# Nanobody replacements against a bacterial KTSC domain-containing protein

Target, a bacterial KTSC domain-containing protein: MTIEWINVRSSAIRKIGYDSSSSRMYIDFEDSDPYYTYCGVPQDVFSAFVTAQSVGSHYHQYIKDRYDC

Starting binder, a 124-residue nanobody: QVQLQESGGGLVQAGGSLKLSCTASGLLSSIMAIGWFRQIARKKREFVASIPSVGSTTNYLDSVKGRFIISRDDAKNTLYLQMNSLKPEDTAVYYCAAWVLVRVYDSYDLELYWGQGTQVTVSS

Here is the predicted structure of the unmutated complex.
């Protein structure tokens, strides 16, 4: 398991991790302790997320409730 | 350690077309996405279009959707922006930009690397 962690600029999210071998994504939210795990995330979905102009808005529109394990 | 070189700018009449090119060199494996921004005179740079290094999900500024087409040629490490139905308000300096992974201890920062820009002028 090799997680690629990317630090992001967001008031809500500190960093986003991705493991391409398992298509798992991990979100470290500013106001919570352990990171959340998401499953079945294609790499282009992860890439669009971390390069979004607003990472927080992108999460709510495209990620939240869509990739629950 | 990523270098970007734009070309293809110029003067065109309203309704016309231009195709911009951007050749990338250096540590290409560190690029997550590549795209175009533009700077209208005395304004902040604004996002225009992007395409990821892996996958095919393109993103566009709403005002250019249907008129501009971003594409890439992986064999040439070249990004293109086909600009159709150009309007005077598209007049700007267009910059190629890459979202580059930079290692920071046990994680990565995502930084934008810029080309030098190419002028596009659309006359009415």
């Amino acid at each position: 398991m090799t997680i690629e962690w990317i630090n992001v600029r967001s008031s809500a999210i500190r960093k986003i991790g991705y493991d391409s071998s398992s298509s798992r994504m991990y979100i470290d939210f500013e106001d919570s302790d352990p990171y959340y795990t998401y499953c079945g995330v294609p790499q282009d979905v992860f890439s669009a997320f971390v390069t979004a102009q607003s990472v927080g808005s992108h999460y709510h529109q495209y990620i939240k409730d869509r990739y629950d394990c | 350690q990523v270098q970007l070189q734009e070309s293809g700018g110029g003067l065109v009449q309203a309704g016309g077309s231009l195709k911009l090119s951007c050749t990338a060199s250096g540590l290409l494996s560190s690029i997550m996405a590549i795209g175009w921004f533009r700077q209208i005179a005395r304004k902040k740079r604004e996002f225009v279009a992007s395409i990821p290094s892996v996958g095919s999900t393109t993103n566009y500024l709403d005002s250019v959707k249907g008129r501009f087409i971003i594409s890439r040629d992986d064999a040439k490490n070249t990004l293109y922006l086909q600009m159709n139905s150009l309007k005077p308000e598209d007049t700007a300096v267009y910059y190629c930009a890459a979202w580059v992974l930079v290692r920071v201890y046990d994680s990565y920062d995502l930084e934008l690397y810029w080309g030098q820009g190419t002028q596009v002028t659309v006359s009415s």

The target site comprises a strand (Glu4 to Asn7), a helical face (Asp44 to Thr51) and the flanking Gln43 and Gln53. The binder's CDR3 pairs with the strand and reaches the helix, CDR1 lies against both, and CDR2 meets target Gln43 and Asp44. Numbering is sequential along each chain, not by an antibody scheme.

All structures and binding outcomes are computed, not measured. Each design is compared with the parent sequence, the best binder up to that point.

## Design 1: Pro55, Leu108

Proline in place of Gly55 with leucine in place of Tyr108 is predicted to be strongly unfavorable. In the parent, Gly55 grazes target Asp44, while Tyr108 rests on target Glu4 and forms backbone hydrogen bonds with Trp5 and Asn7. The variant cannot be placed reliably, so contacts offer no explanation.

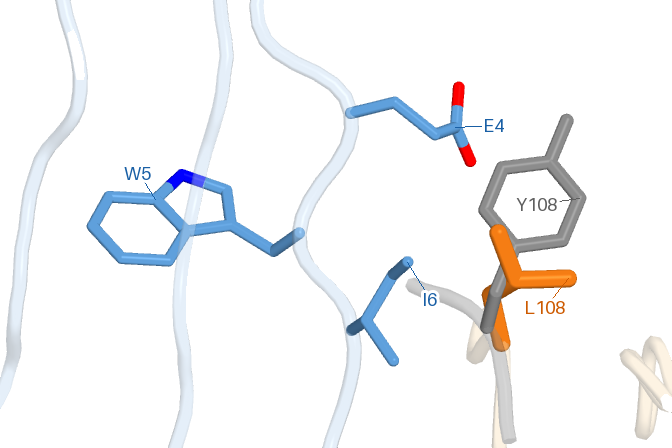
Leucine in place of Tyr108 near target Glu4, Trp5 and Ile6, with the old side chain gray, the new orange and the target blue. The close-ups each come from a single predicted structure, whose polar contacts are dashed; the discussion ignores those that don't recur across predictions.

## Design 2: Leu55, Gly107, Phe110

Leucine in place of Gly55, glycine in place of Ser107 and phenylalanine in place of Leu110 seem to hurt predicted binding badly. The parent's Ser107 contacts target Trp5 and Asn7, and its Leu110 covers target Val50 and Thr51. Added flexibility or bulk could disturb CDR3, but no dependable complex emerges to check.

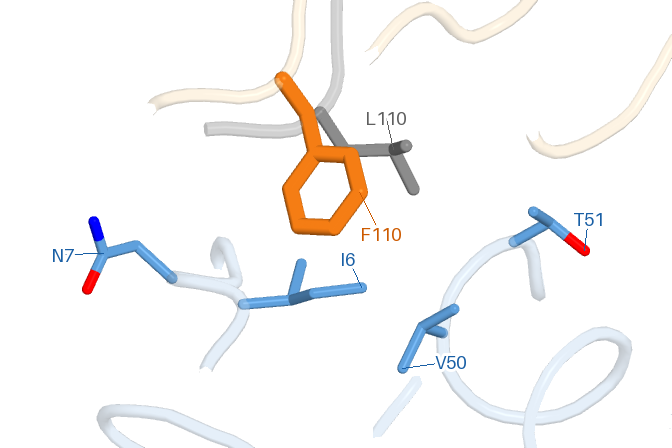
Phenylalanine in place of Leu110, overlaid on the earlier pose, near target Ile6, Val50 and Thr51.

## Design 3: Asn54, Val108

With asparagine in place of Val54 and valine in place of Tyr108, the binder is expected to be far looser. The original side chains lie against target Gln43 and Glu4, respectively. The variant's binding position is uncertain, and the starting sequence remains the parent.

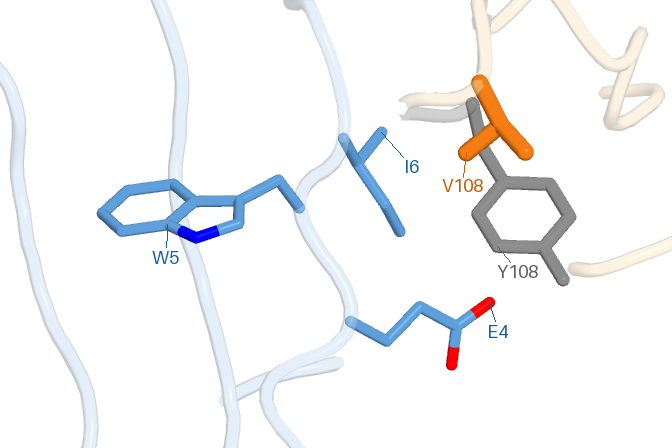
Valine in place of Tyr108 near target Glu4, Trp5 and Ile6.

## Design 4: Pro103, Thr107

Proline in place of Arg103 with threonine in place of Ser107 is computed to be favorable. Position 103 has no lasting target contact before or after, and threonine, like serine, touches target Trp5 and hydrogen-bonds to Asn7. These contacts do not explain the gain, although either replacement might stiffen CDR3. Both are carried forward.

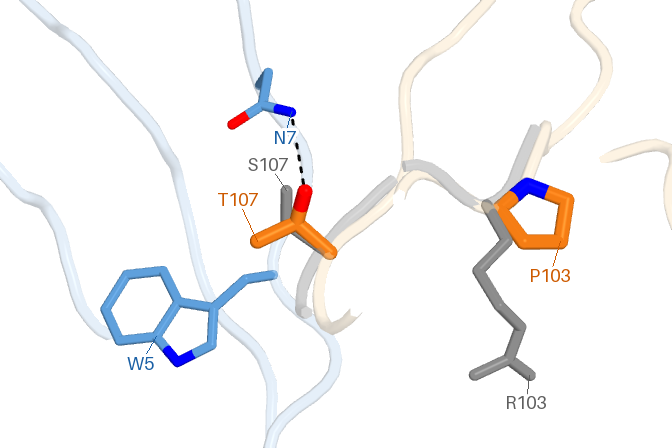
Threonine in place of Ser107 and proline in place of Arg103, with target Trp5 and Asn7.

## Design 5: Asn56, Thr108, Trp109

Asparagine in place of Ser56, threonine in place of Tyr108 and tryptophan in place of Asp109 render the binder weaker in the prediction. Position 56 loses its faint contact with target Asp44, and position 108 loses target Glu4 and Trp5. Trp109 leans on target Asn7 without hydrogen bonding, and Thr107 loses its contacts, suggesting that CDR3 partly peels off the strand.

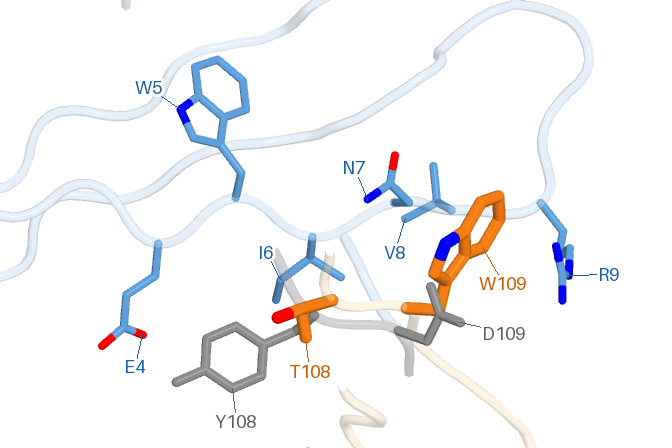
Threonine in place of Tyr108 and tryptophan in place of Asp109, along target Glu4 to Arg9.

## Design 6: Lys54, Leu107

The modeled complex suggests that lysine in place of Val54 with leucine in place of Thr107 loosens binding. Lys54 only brushes target Asp44. Leu107 touches target Trp5 and Lys15 but lacks the hydroxyl that bonds to Asn7. Extra packing, including binder Tyr108 against target Ile6, apparently does not compensate.

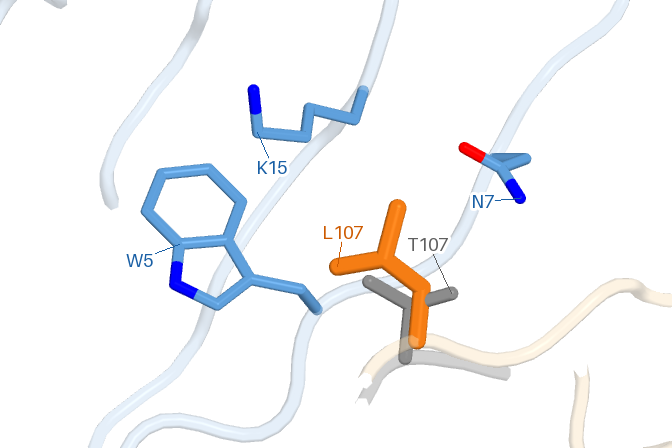
Leucine in place of Thr107 near target Trp5, Asn7 and Lys15.

## Design 7: Tyr109, Phe110

For tyrosine in place of Asp109 with phenylalanine in place of Leu110, the prediction is strongly unfavorable. In the parent, Asp109 hydrogen-bonds to target Asn7, and Leu110 sits among target Ile6, Val50 and Thr51. Adjacent rings may crowd this junction, though no reliable complex supports that inference.

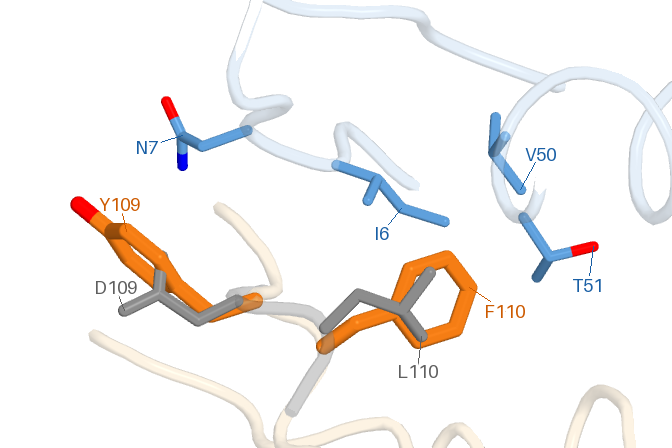
Tyrosine in place of Asp109 and phenylalanine in place of Leu110, near target Ile6, Asn7, Val50 and Thr51.

## Design 8: Trp108, Met109

Tryptophan in place of Tyr108 with methionine in place of Asp109 seems to hurt modeled binding greatly. Trp108 keeps the backbone pairing but shifts its packing from target Glu4 to Trp5 and Ile6. Met109 gives up the hydrogen bond to target Asn7, and binder Ala33 leaves target Thr51. Any of these changes could contribute.

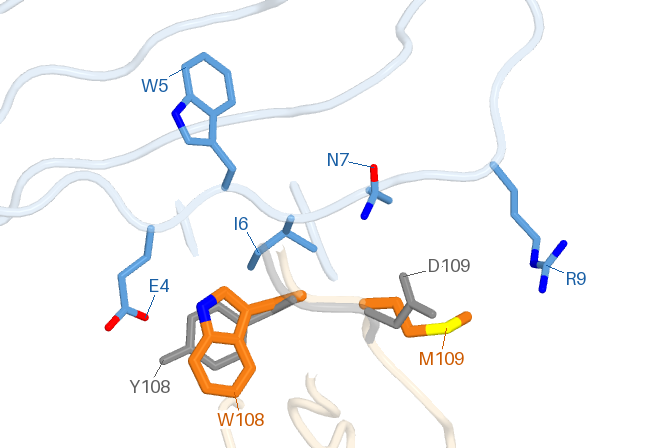
Tryptophan in place of Tyr108 and methionine in place of Asp109, along target Glu4 to Asn7.

## Design 9: Pro101, Phe110

With proline in place of Leu101 and phenylalanine in place of Leu110, far looser binding is expected. Phe110 retains leucine's partners, but Pro101 loses target Ile6. The binder shifts, and its Met32 leaves target Phe46 and Val50, suggesting a poorer fit across the hydrophobic patch.

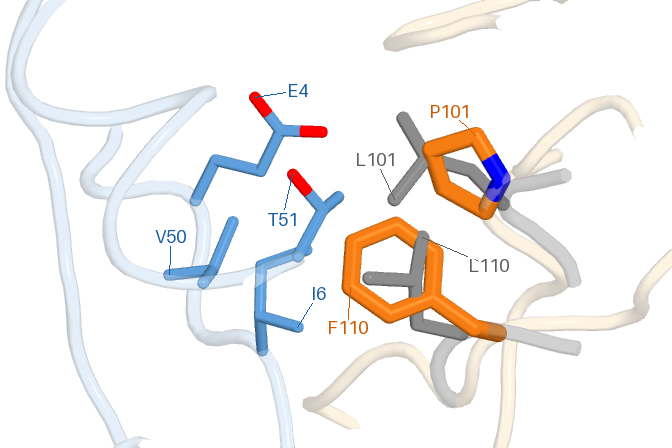
Proline in place of Leu101 and phenylalanine in place of Leu110, near target Ile6, Val50 and Thr51.

## Design 10: Ile101, Ser107, Leu108

Isoleucine in place of Leu101, serine in place of Thr107 and leucine in place of Tyr108 are together computed to be highly unfavorable. Ile101 loses target Ile6, while Leu108 trades target Glu4 for Ile6. Ser107 keeps threonine's contacts, and binder Met32 gains target Thr51. Backbone pairing survives, so side-chain shape probably matters too.

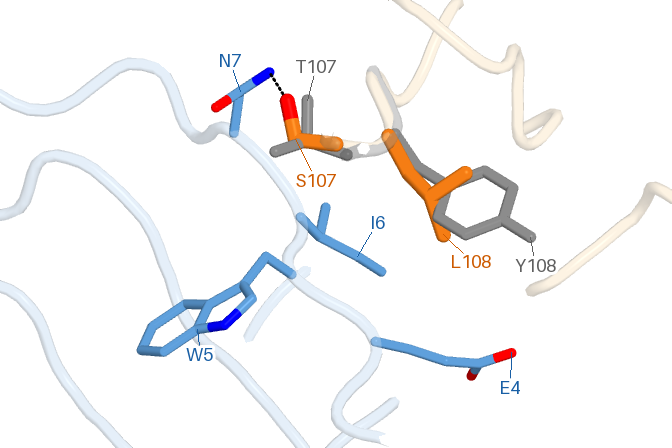
Serine in place of Thr107 and leucine in place of Tyr108, along target Glu4 to Asn7.

## Design 11: Tyr54, Arg108

Tyrosine in place of Val54 with arginine in place of Tyr108 is predicted to render the binder much weaker. Tyr54 finds no stable partner. Arg108 keeps the backbone pairing but loses target Glu4 despite their opposite charges. New hydrogen bonds from binder Trp99 and Leu110 to the target backbone apparently cannot compensate.

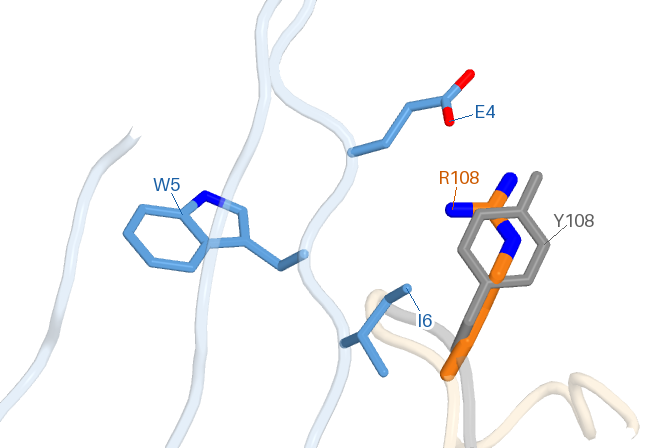
Arginine in place of Tyr108 near target Glu4, Trp5 and Ile6.

## Design 12: Phe57, Trp108

The modeled complex suggests that phenylalanine in place of Thr57 with tryptophan in place of Tyr108 tightens binding. Where Thr57 only hydrogen-bonds to target Asp44, Phe57 bonds through its backbone and spreads its ring over target Asp44, Val45, Ala48, His58 and Tyr62. Binder Pro52 also settles against target Asp44 and Ser47.

Trp108 preserves the strand pairing, hydrogen-bonds to target Glu4 and touches Ile6. Broader helix coverage plausibly helps, but neither replacement is tested alone. Both are carried forward.

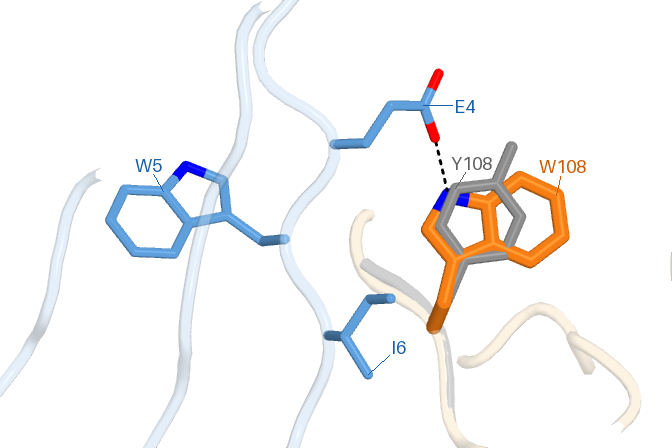
Tryptophan in place of Tyr108 near target Glu4, Trp5 and Ile6.

## Design 13: Tyr108, Asn109

For tyrosine in place of Trp108 with asparagine in place of Asp109, the prediction is neutral. Tyrosine releases target Ile6 and rests on Glu4 instead of bonding to it. Asn109 keeps the hydrogen bond to target Asn7, suggesting that this contact needs no charge. The parent sequence is retained.

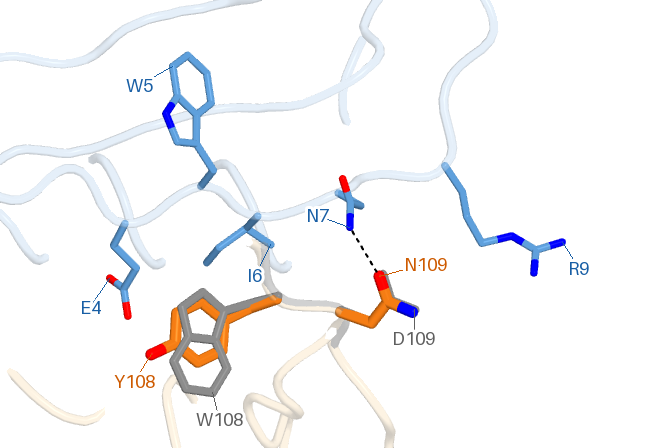
Tyrosine in place of Trp108 and asparagine in place of Asp109, along target Glu4 to Asn7.

## Design 14: Leu108, Asn110

Leucine in place of Trp108 with asparagine in place of Leu110 seems to hurt predicted binding severely. Leu108 touches target Glu4 but cannot hydrogen-bond to it with its side chain. Asn110 exchanges packing against target Ile6 and Val50 for a bond to the Val50 backbone, probably a poor trade on a nonpolar surface. Binder Pro52 also loses target Ser47.

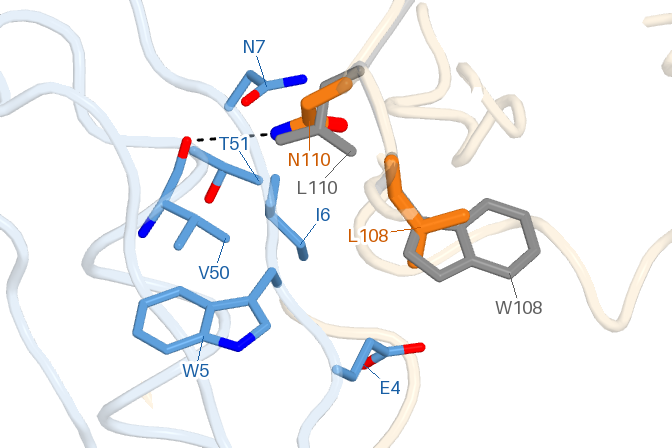
Leucine in place of Trp108 and asparagine in place of Leu110, near target Glu4, Ile6 and Val50.

## Design 15: Thr52, Gly54, Tyr108

With threonine in place of Pro52, glycine in place of Val54 and tyrosine in place of Trp108, the binder is expected to be tighter than the parent sequence. Thr52 converts packing against target Asp44 into a hydrogen bond and touches Ser47 and Ala48. Where Val54 merely grazes target Asp44, Gly54 bonds to it through the backbone, as does binder Gly55, and binder Ser56 adds a side-chain bond.

This cradle around the carboxylate may outweigh the losses: Tyr108 gives up target Ile6 and the bond to Glu4, binder Met32 leaves target Ile6 and Val50, and binder Phe57 loses its backbone bond. All three replacements are carried forward, their separate contributions unresolved.

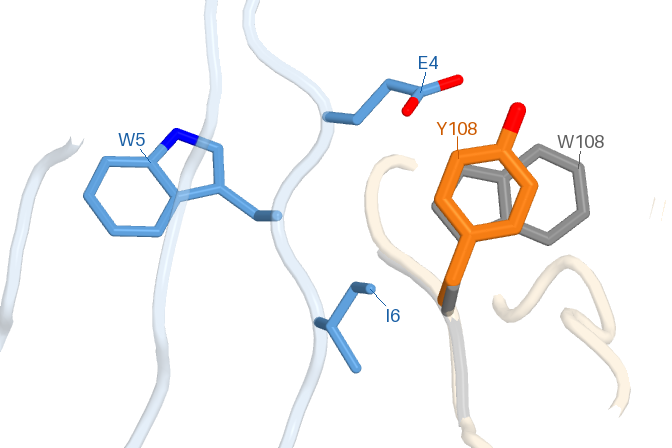
Tyrosine in place of Trp108 near target Glu4, Trp5 and Ile6.

## Design 16: Gln54, Arg110

Glutamine in place of Gly54 with arginine in place of Leu110 is computed to be strongly unfavorable. Gln54 bonds to target Gln43 but loses the backbone bond to Asp44. Arg110 trades packing against target Val50 and Thr51 for Ile6 and Val8, plus a bond to the Val50 backbone. Its charge may be costly among these nonpolar residues.

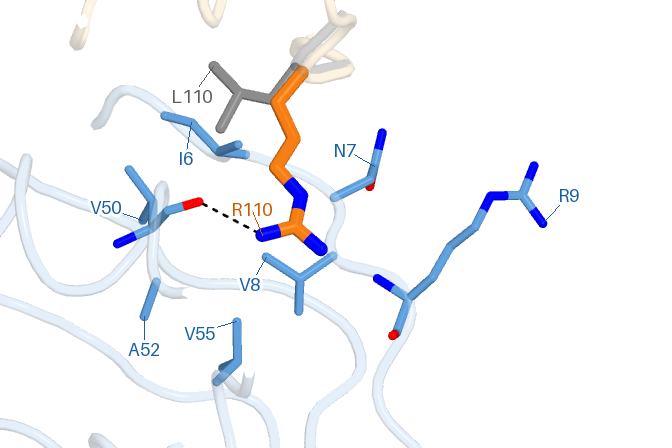
Arginine in place of Leu110 near target Ile6, Val8 and Val50.

## Design 17: Ser52, Lys56

Serine in place of Thr52 with lysine in place of Ser56 is predicted to render the binder weaker. Ser52 still bonds to target Asp44 but, lacking threonine's methyl group, loses Ser47 and Ala48. Lys56 keeps its packing and backbone bond to target Asp44 but not serine's side-chain bond, and binder Gly55 loses its bond too. A close polar fit appears more useful here than opposite charge.

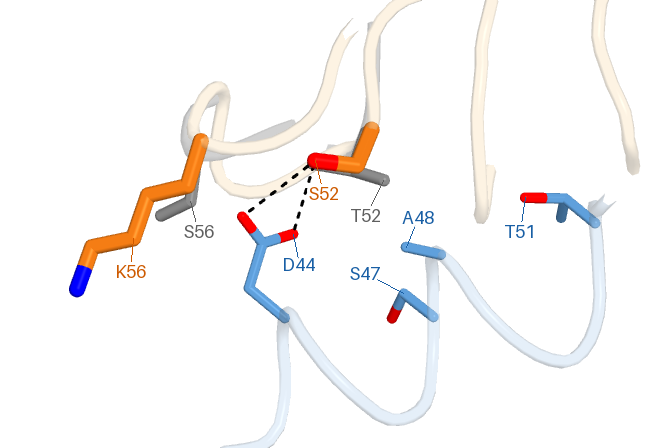
Serine in place of Thr52 and lysine in place of Ser56, near target Asp44, Ser47 and Ala48.

## The resulting binder

Design 15 is the best overall and is predicted to bind far better than the start, with a confidently modeled interface. It carries Thr52, Gly54, Phe57, Pro103 and Thr107, with position 108 back to tyrosine.

Final sequence: QVQLQESGGGLVQAGGSLKLSCTASGLLSSIMAIGWFRQIARKKREFVASITSGGSFTNYLDSVKGRFIISRDDAKNTLYLQMNSLKPEDTAVYYCAAWVLVPVYDTYDLELYWGQGTQVTVSS

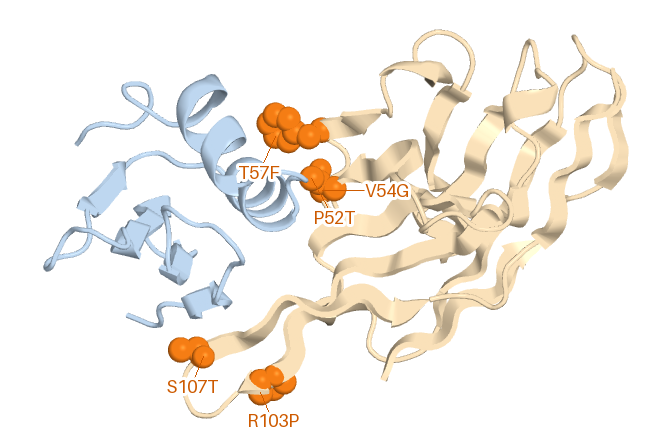
The final complex, with the target pale blue, the binder pale orange and side chains that differ from the start as orange spheres.

## What the target favors

Because replacements always occur in combination, single-position preferences are inferences. Along the target strand, the predictions favor CDR3 backbone pairing with Trp5 and Asn7, a small hydroxyl side chain at binder position 107, tyrosine or tryptophan at 108, and aspartate or asparagine at 109. Over target Ile6, Val50 and Thr51, they favor leucines at 101 and 110, with binder Met32, Ala33 and Trp99 adding helix contacts.

Around target Asp44, they favor a compact hydrogen-bonding CDR2 of Thr52, Gly54, Gly55 and Ser56, with Phe57 covering the neighboring helix.

The predictions disfavor designs with nonaromatic residues at 108, bulky hydrophobic residues at 109, aromatic or polar residues at 110, proline or isoleucine at 101, or larger side chains at 54 to 56.